An antibody Fv against a HicA family toxin

The starting design was an antibody Fv whose heavy and light loops sat across helices and loops of a bacterial type II toxin-antitoxin system HicA family toxin.

Target sequence: MTRKAKLYAKARVNPRGLRFAEFVALVKAFGFAFDHQTGSHRIHKHATIGRIVNVQPASDGKAKAVQVRAFLAIIERYGLSLEDEG

Starting design: VH: QVQLQQSGAELARPGASVKLSCKATGYTFTDYLMQWVKQRPGQGMEWIGAINPEYGAARYTQKFKGKATLTADKSSSTAFMQLRSLASEDSAVYYCARQEIDGRNPRSDYWGQGTTLTVSS VL: QAVVTQESALTTSPGETVTLTCRSSTGAVAINLRYNWVQEKPDHLFTGLIGGTTNRFPGVPARFSGSLIGDKAALTITGAQTEDEAIYFCALSGVLSAVFGGGTKLTVL

In silico complex, binder last:
Amino acid sequence: MTRKAKLYAKARVNPRGLRFAEFVALVKAFGFAFDHQTGSHRIHKHATIGRIVNVQPASDGKAKAVQVRAFLAIIERYGLSLEDEG
Amino acid sequence: QVQLQQSGAELARPGASVKLSCKATGYTFTDYLMQWVKQRPGQGMEWIGAINPEYGAARYTQKFKGKATLTADKSSSTAFMQLRSLASEDSAVYYCARQEIDGRNPRSDYWGQGTTLTVSS
Amino acid sequence: QAVVTQESALTTSPGETVTLTCRSSTGAVAINLRYNWVQEKPDHLFTGLIGGTTNRFPGVPARFSGSLIGDKAALTITGAQTEDEAIYFCALSGVLSAVFGGGTKLTVL
């Protein structure tokens, strides 16, 4: 199992346990790229499907679980996968 | 009535490039992705990639990165695929197909008639 | 990369029920991916039948249905007709990805 596949499995099993840097790496692994930042909100965009993902660190250095779950819902809805960059 | 009209057959030499077209009518071109599929006898069907005409942004299967380039012209409602550095394995029938963006029910409901590409020395 | 496997050929008769199957090398349905079914008739005439594993496209005859049977996707034709003689491809798909099976040639005699 690849590193990206392990991060994806971790996010699905325990969204609260994902570190901020791990979540950023995972979002990029599904074809999203950094677009812009407003305050602590780091907006990543998937240029082909036109969707965005907000990524913020929580106070404990982890990703916000609500944002991890929202991201997982987007990739399920659009059938995105790690095997290709899209 | 939705129609996808593809350009005519192509003959090419190894090393050349070709640009195939797929003209869409009967729907709002920018509301759907346009995907491209390669079919060779005995090799089955391969998904090449898709483009979102609204944004001009494309995604490709790894095998076709560097081989295929997808573009779209909103004003003519036409999608294009350029294939570069042609070789004998690029000889195939190439299809465009409309793809719904709603991912839970991805739908490739309308297909073009295909463009035959023959690469011979 | 996933490999999608289909029967190479099946034969049925008008009025019979026939089921075509489709299995990916990853086993069960991938988390975000679904099976699509496409019909190819002579002269490269492709028509989408089923998306999202079970959802029949508008205009597709009701005799076509999609389902999961264990780790396989299935296309069932209830009451096959002679016009159903075709090659049927399945694909394990997302919006920006697809892996096609080799196709099943269905003969209706």

Numbering is sequential along each chain. Binder residues are marked heavy or light, and all others belong to the target. Heavy CDR2 lay against the target loop around T48, heavy CDR3 met R77 and Y78, and the light loops reached Y8, R12, T48, I49 and the stretch from I75 to L80. The structures and binding effects here, however plausible, were computed rather than measured. Each round made a swap in the best design so far, the parent.

Round one was heavy G103L, at a CDR3 glycine that shared a backbone hydrogen bond with R77. The variant was predicted to outperform the start and became the parent. Leucine kept that bond and packed against R77 and Y78, while heavy D102 gained a salt bridge to R77 and heavy R104 lost its backbone bond there. The added nonpolar surface and the neighboring charge pair probably both helped.

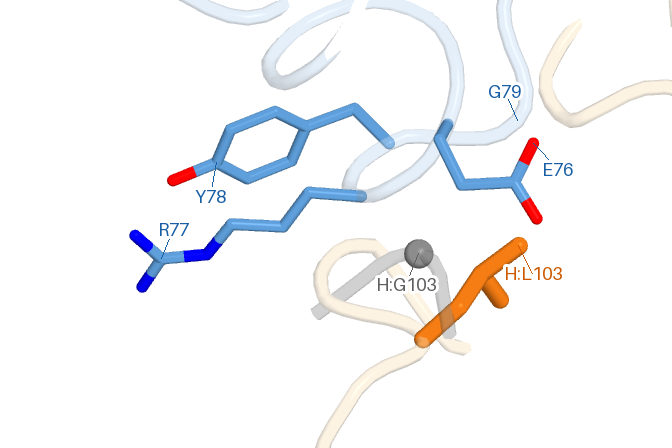
Heavy G103L beside R77 and Y78, with the old residue gray, the new one orange and target residues blue. The close-ups each come from a single predicted structure, whose polar contacts are dashed; only those that persist from model to model count as bonds in the text.

Round two, light V95A, shortened a CDR3 valine that rested on Y78, G79 and L80 and shared a backbone bond with G79. The modelled binder was about as strong as before, so the parent stayed. Alanine gave up that packing and bonded to the Y78 backbone instead, while heavy I101 reached I49, perhaps offsetting the loss.

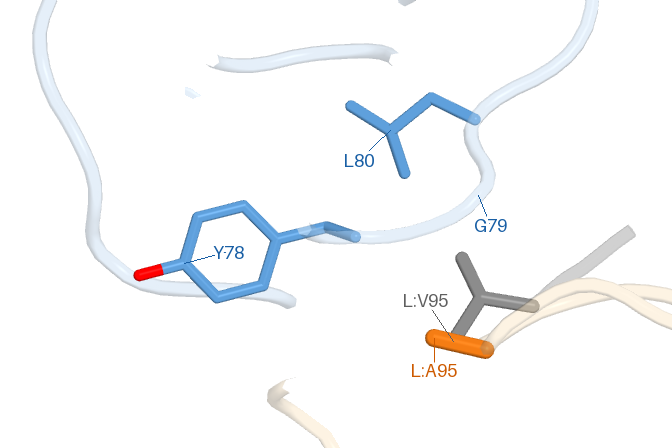
Light V95A beside target Y78, G79 and L80.

Round three was light I31Q in CDR1, where isoleucine lay against L82 and shared a backbone bond with it. The swap appeared favorable to predicted binding and was carried forward. Glutamine made the same contacts, so they did not explain the gain.

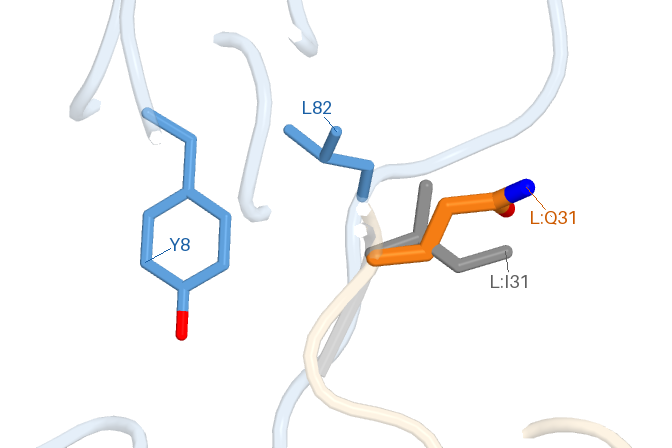
Light I31Q near target Y8 and L82.

In round four, heavy I101T replaced a CDR3 isoleucine that leaned on Y78. It was predicted to underperform the parent and was dropped. Threonine only grazed R77 and Y78, and light Q31 let go of L82. A smaller, more polar side chain probably covered the tyrosine less well.

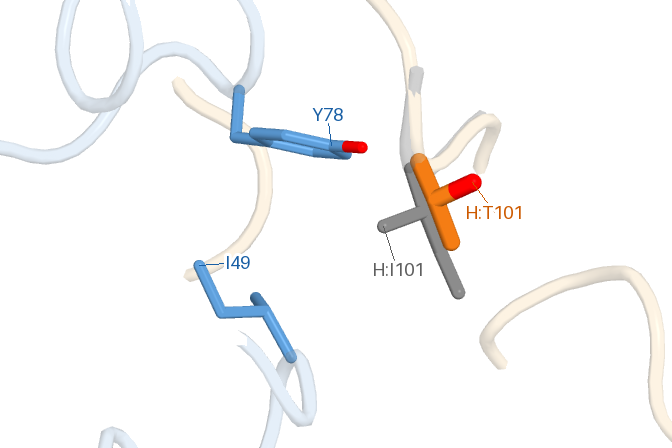
Heavy I101T near target I49 and Y78.

Round five, heavy P106L, changed a CDR3 proline that had no lasting contact with the target. The variant was computed to bind about equally well, and the parent stood. Leucine found no stable contact either, which may be why it mattered little.

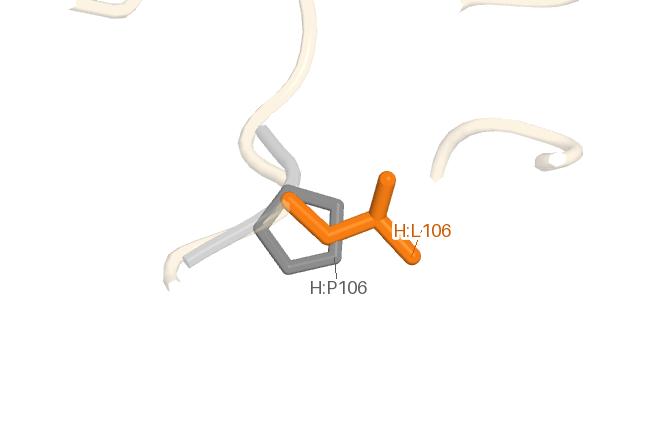
Heavy P106L, with no target residue near enough to show.

Round six was light L96F, at a CDR3 leucine touching T48. The swap seemed strongly unfavorable to modelled binding and was set aside. Phenylalanine reached H46, T48, I49 and L80, but light Q31 lost L82 and heavy L103 stopped packing against R77. The bulky ring may have won its contacts by shifting the rest of the interface.

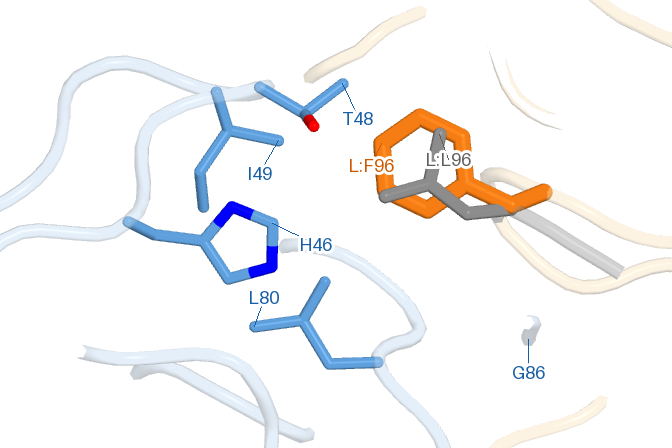
Light L96F among target H46, T48, I49 and L80.

Round seven, heavy L103D, replaced the leucine that covered R77 and Y78 and bonded to the R77 backbone. In the prediction it fell far below the parent, which stayed. Aspartate scarcely reached either residue, and heavy D102 lost its packing on both. Despite the nearby target arginine, this position seemed to prefer nonpolar bulk to a second acid beside heavy D102.

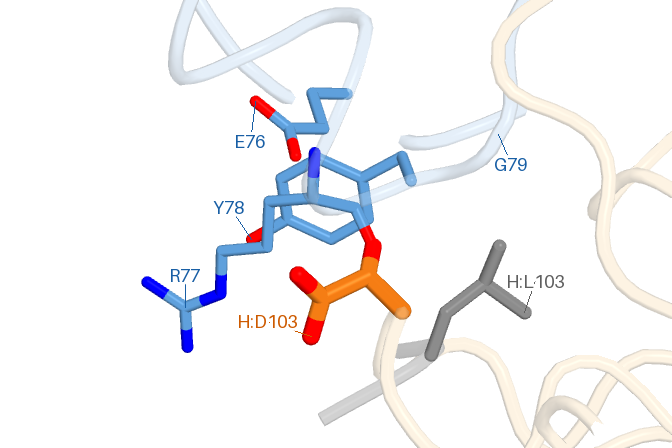
Heavy L103D beside target R77 and Y78.

Round eight was heavy R59Y, at a CDR2 arginine that lay against T48 and formed a salt bridge with E83. The variant was the weaker predicted binder and was not kept. Tyrosine only brushed those residues, and heavy A57 slipped off T48. Losing the positive charge opposite E83 was a likely cost.

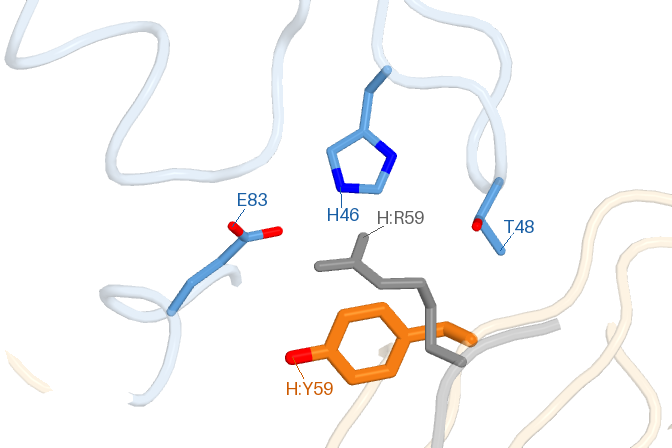
Heavy R59Y near target H46, T48 and E83.

In round nine, heavy D102N altered the CDR3 aspartate that packed against R77 and Y78 and paired with the charge of R77. The swap looked very unfavorable to predicted binding, and the parent remained. No reliable pose emerged, so there were no new contacts to read. Asparagine is similar in size but neutral, which suggested that the charge mattered.

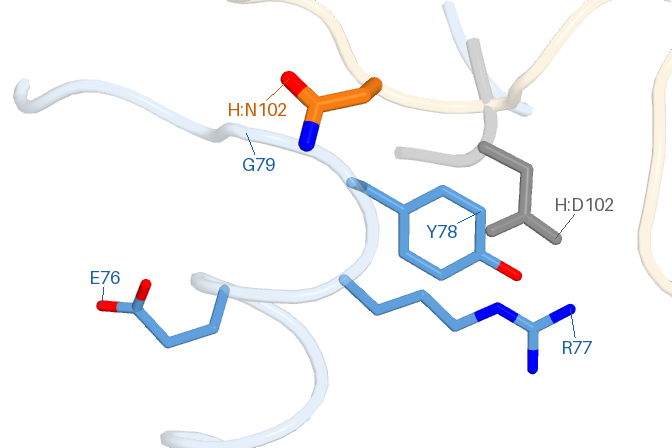
Heavy D102N with target E76, R77, Y78 and G79.

Round ten, heavy R59W, returned to the arginine that touched T48 and paired with E83. It was predicted to underperform the parent by a wide margin and was discarded. The variant could not be placed on the target with confidence. Like tyrosine, tryptophan removed the charge, and its larger ring may have been harder to accommodate.

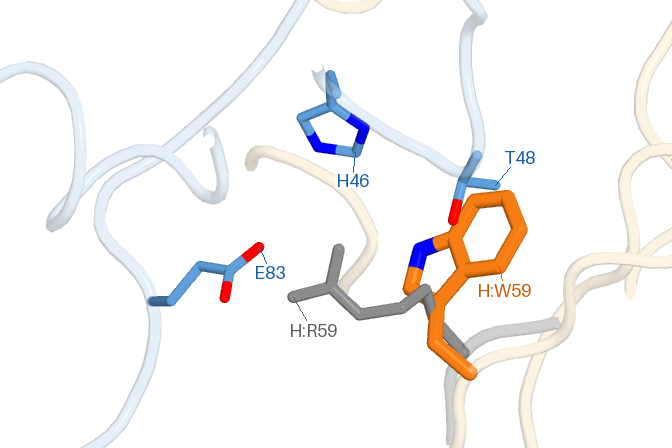
Heavy R59W, laid onto the parent's pose, near target H46, T48 and E83.

Round eleven was heavy D102G, removing the side chain that bridged to R77 and rested on R77 and Y78. This variant was expected to bind more weakly, so the aspartate stayed. Glycine hardly met either residue, and heavy L103 lost its packing on both. The aspartate may have helped seat its neighbor as well as supplying charge.

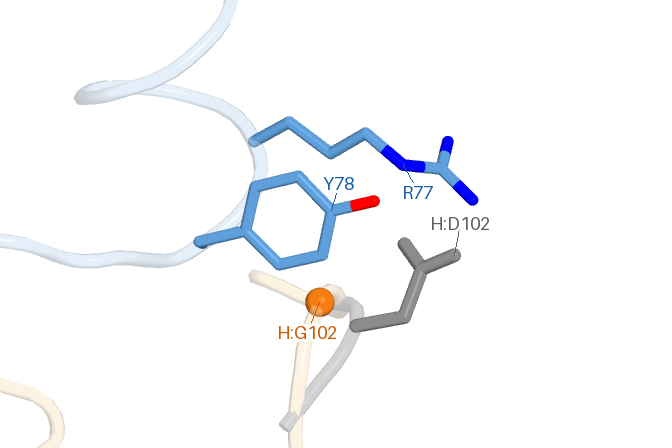
Heavy D102G beside target R77 and Y78.

Round twelve, light N32I, changed a CDR1 asparagine that packed against Y8 and hydrogen bonded to it and to the backbones of I75 and L80. The swap appeared highly unfavorable to computed binding and was dropped. Isoleucine held no steady contact, and light Q31 and light L33 lost L82 and S81 respectively. A nonpolar side chain could not supply the hydrogen bonds that probably anchored this loop.

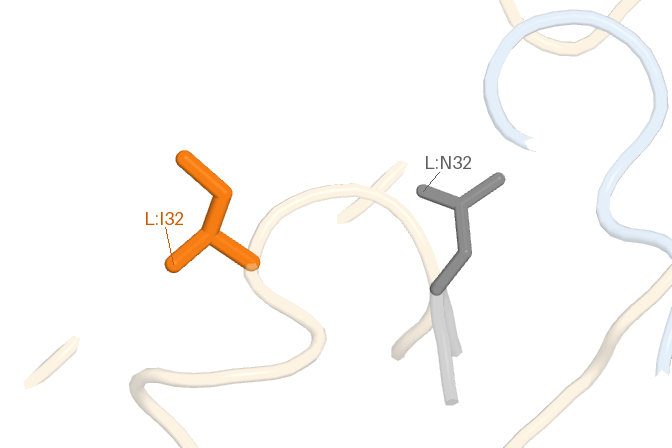
Light N32I, with the parent laid onto the new pose and no target residue close enough to draw.

Round thirteen was light N32S, at the same asparagine linking Y8, I75 and L80. Its predicted standing was far below the parent, which was retained. Serine also failed to settle on the target, and the same neighboring contacts disappeared. Polarity alone seemed insufficient without the reach and bonding pattern of the amide.

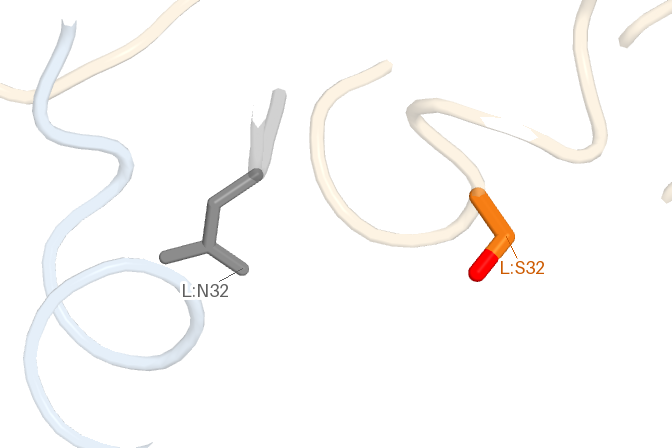
Light N32S, with the parent overlaid on the new pose and no target residue within drawing range.

In round fourteen, heavy D102F replaced the aspartate that touched Y78 and formed the salt bridge with R77. The variant was modelled as a much weaker binder and was set aside. Phenylalanine still packed against both residues, but the bridge was gone, and heavy L103 and heavy R104 lost their packing. Bulk apparently could not stand in for charge.

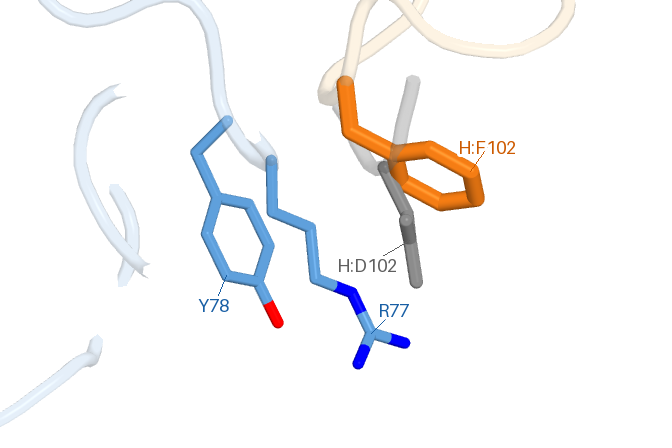
Heavy D102F beside target R77 and Y78.

Round fifteen was heavy R104G, at a CDR3 arginine that lay against R77 with their positive charges close together. The swap seemed strongly unfavorable to predicted binding and was not kept. Glycine made a backbone bond with R77, but heavy L103 lost its packing there and light Q31 lost L82. The arginine's packing, or its restraint on the loop, may have outweighed any repulsion.

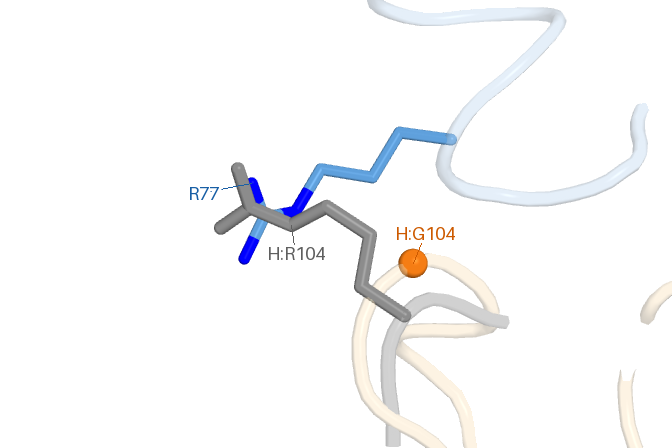
Heavy R104G beside target R77.

The best design overall carried heavy G103L and light I31Q. It was predicted to bind far better than the start, with a confidently modelled interface.

Final design: VH: QVQLQQSGAELARPGASVKLSCKATGYTFTDYLMQWVKQRPGQGMEWIGAINPEYGAARYTQKFKGKATLTADKSSSTAFMQLRSLASEDSAVYYCARQEIDLRNPRSDYWGQGTTLTVSS VL: QAVVTQESALTTSPGETVTLTCRSSTGAVAQNLRYNWVQEKPDHLFTGLIGGTTNRFPGVPARFSGSLIGDKAALTITGAQTEDEAIYFCALSGVLSAVFGGGTKLTVL

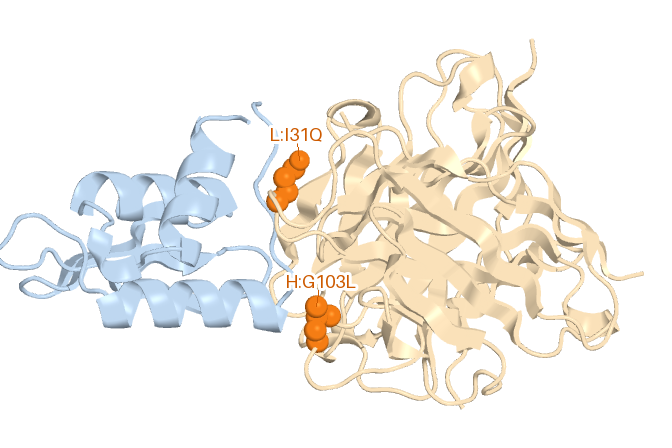
The final complex, with the target pale blue, the binder pale orange and side chains that differ from the start as orange spheres.

So what did this target want? Around R77 and Y78, the predictions favored nonpolar side chains at heavy 101 and heavy 103, an aspartate between them, and arginine over glycine at heavy 104. They also favored arginine at heavy 59, opposite E83, and asparagine at light 32, bonding to Y8 and the target backbone. Glutamine was preferred to isoleucine at light 31 for reasons that stayed unclear, and leucine to phenylalanine at light 96. Light 95 and heavy 106 each tolerated the one swap tried.

The predictions argued against removing the salt bridges of heavy D102 and heavy R59, making heavy 101 or heavy 103 polar, giving up the amide at light 32, or putting aromatic rings at heavy 59, heavy 102 or light 96. Extra contacts at one position were no sign of a gain when other loops lost theirs.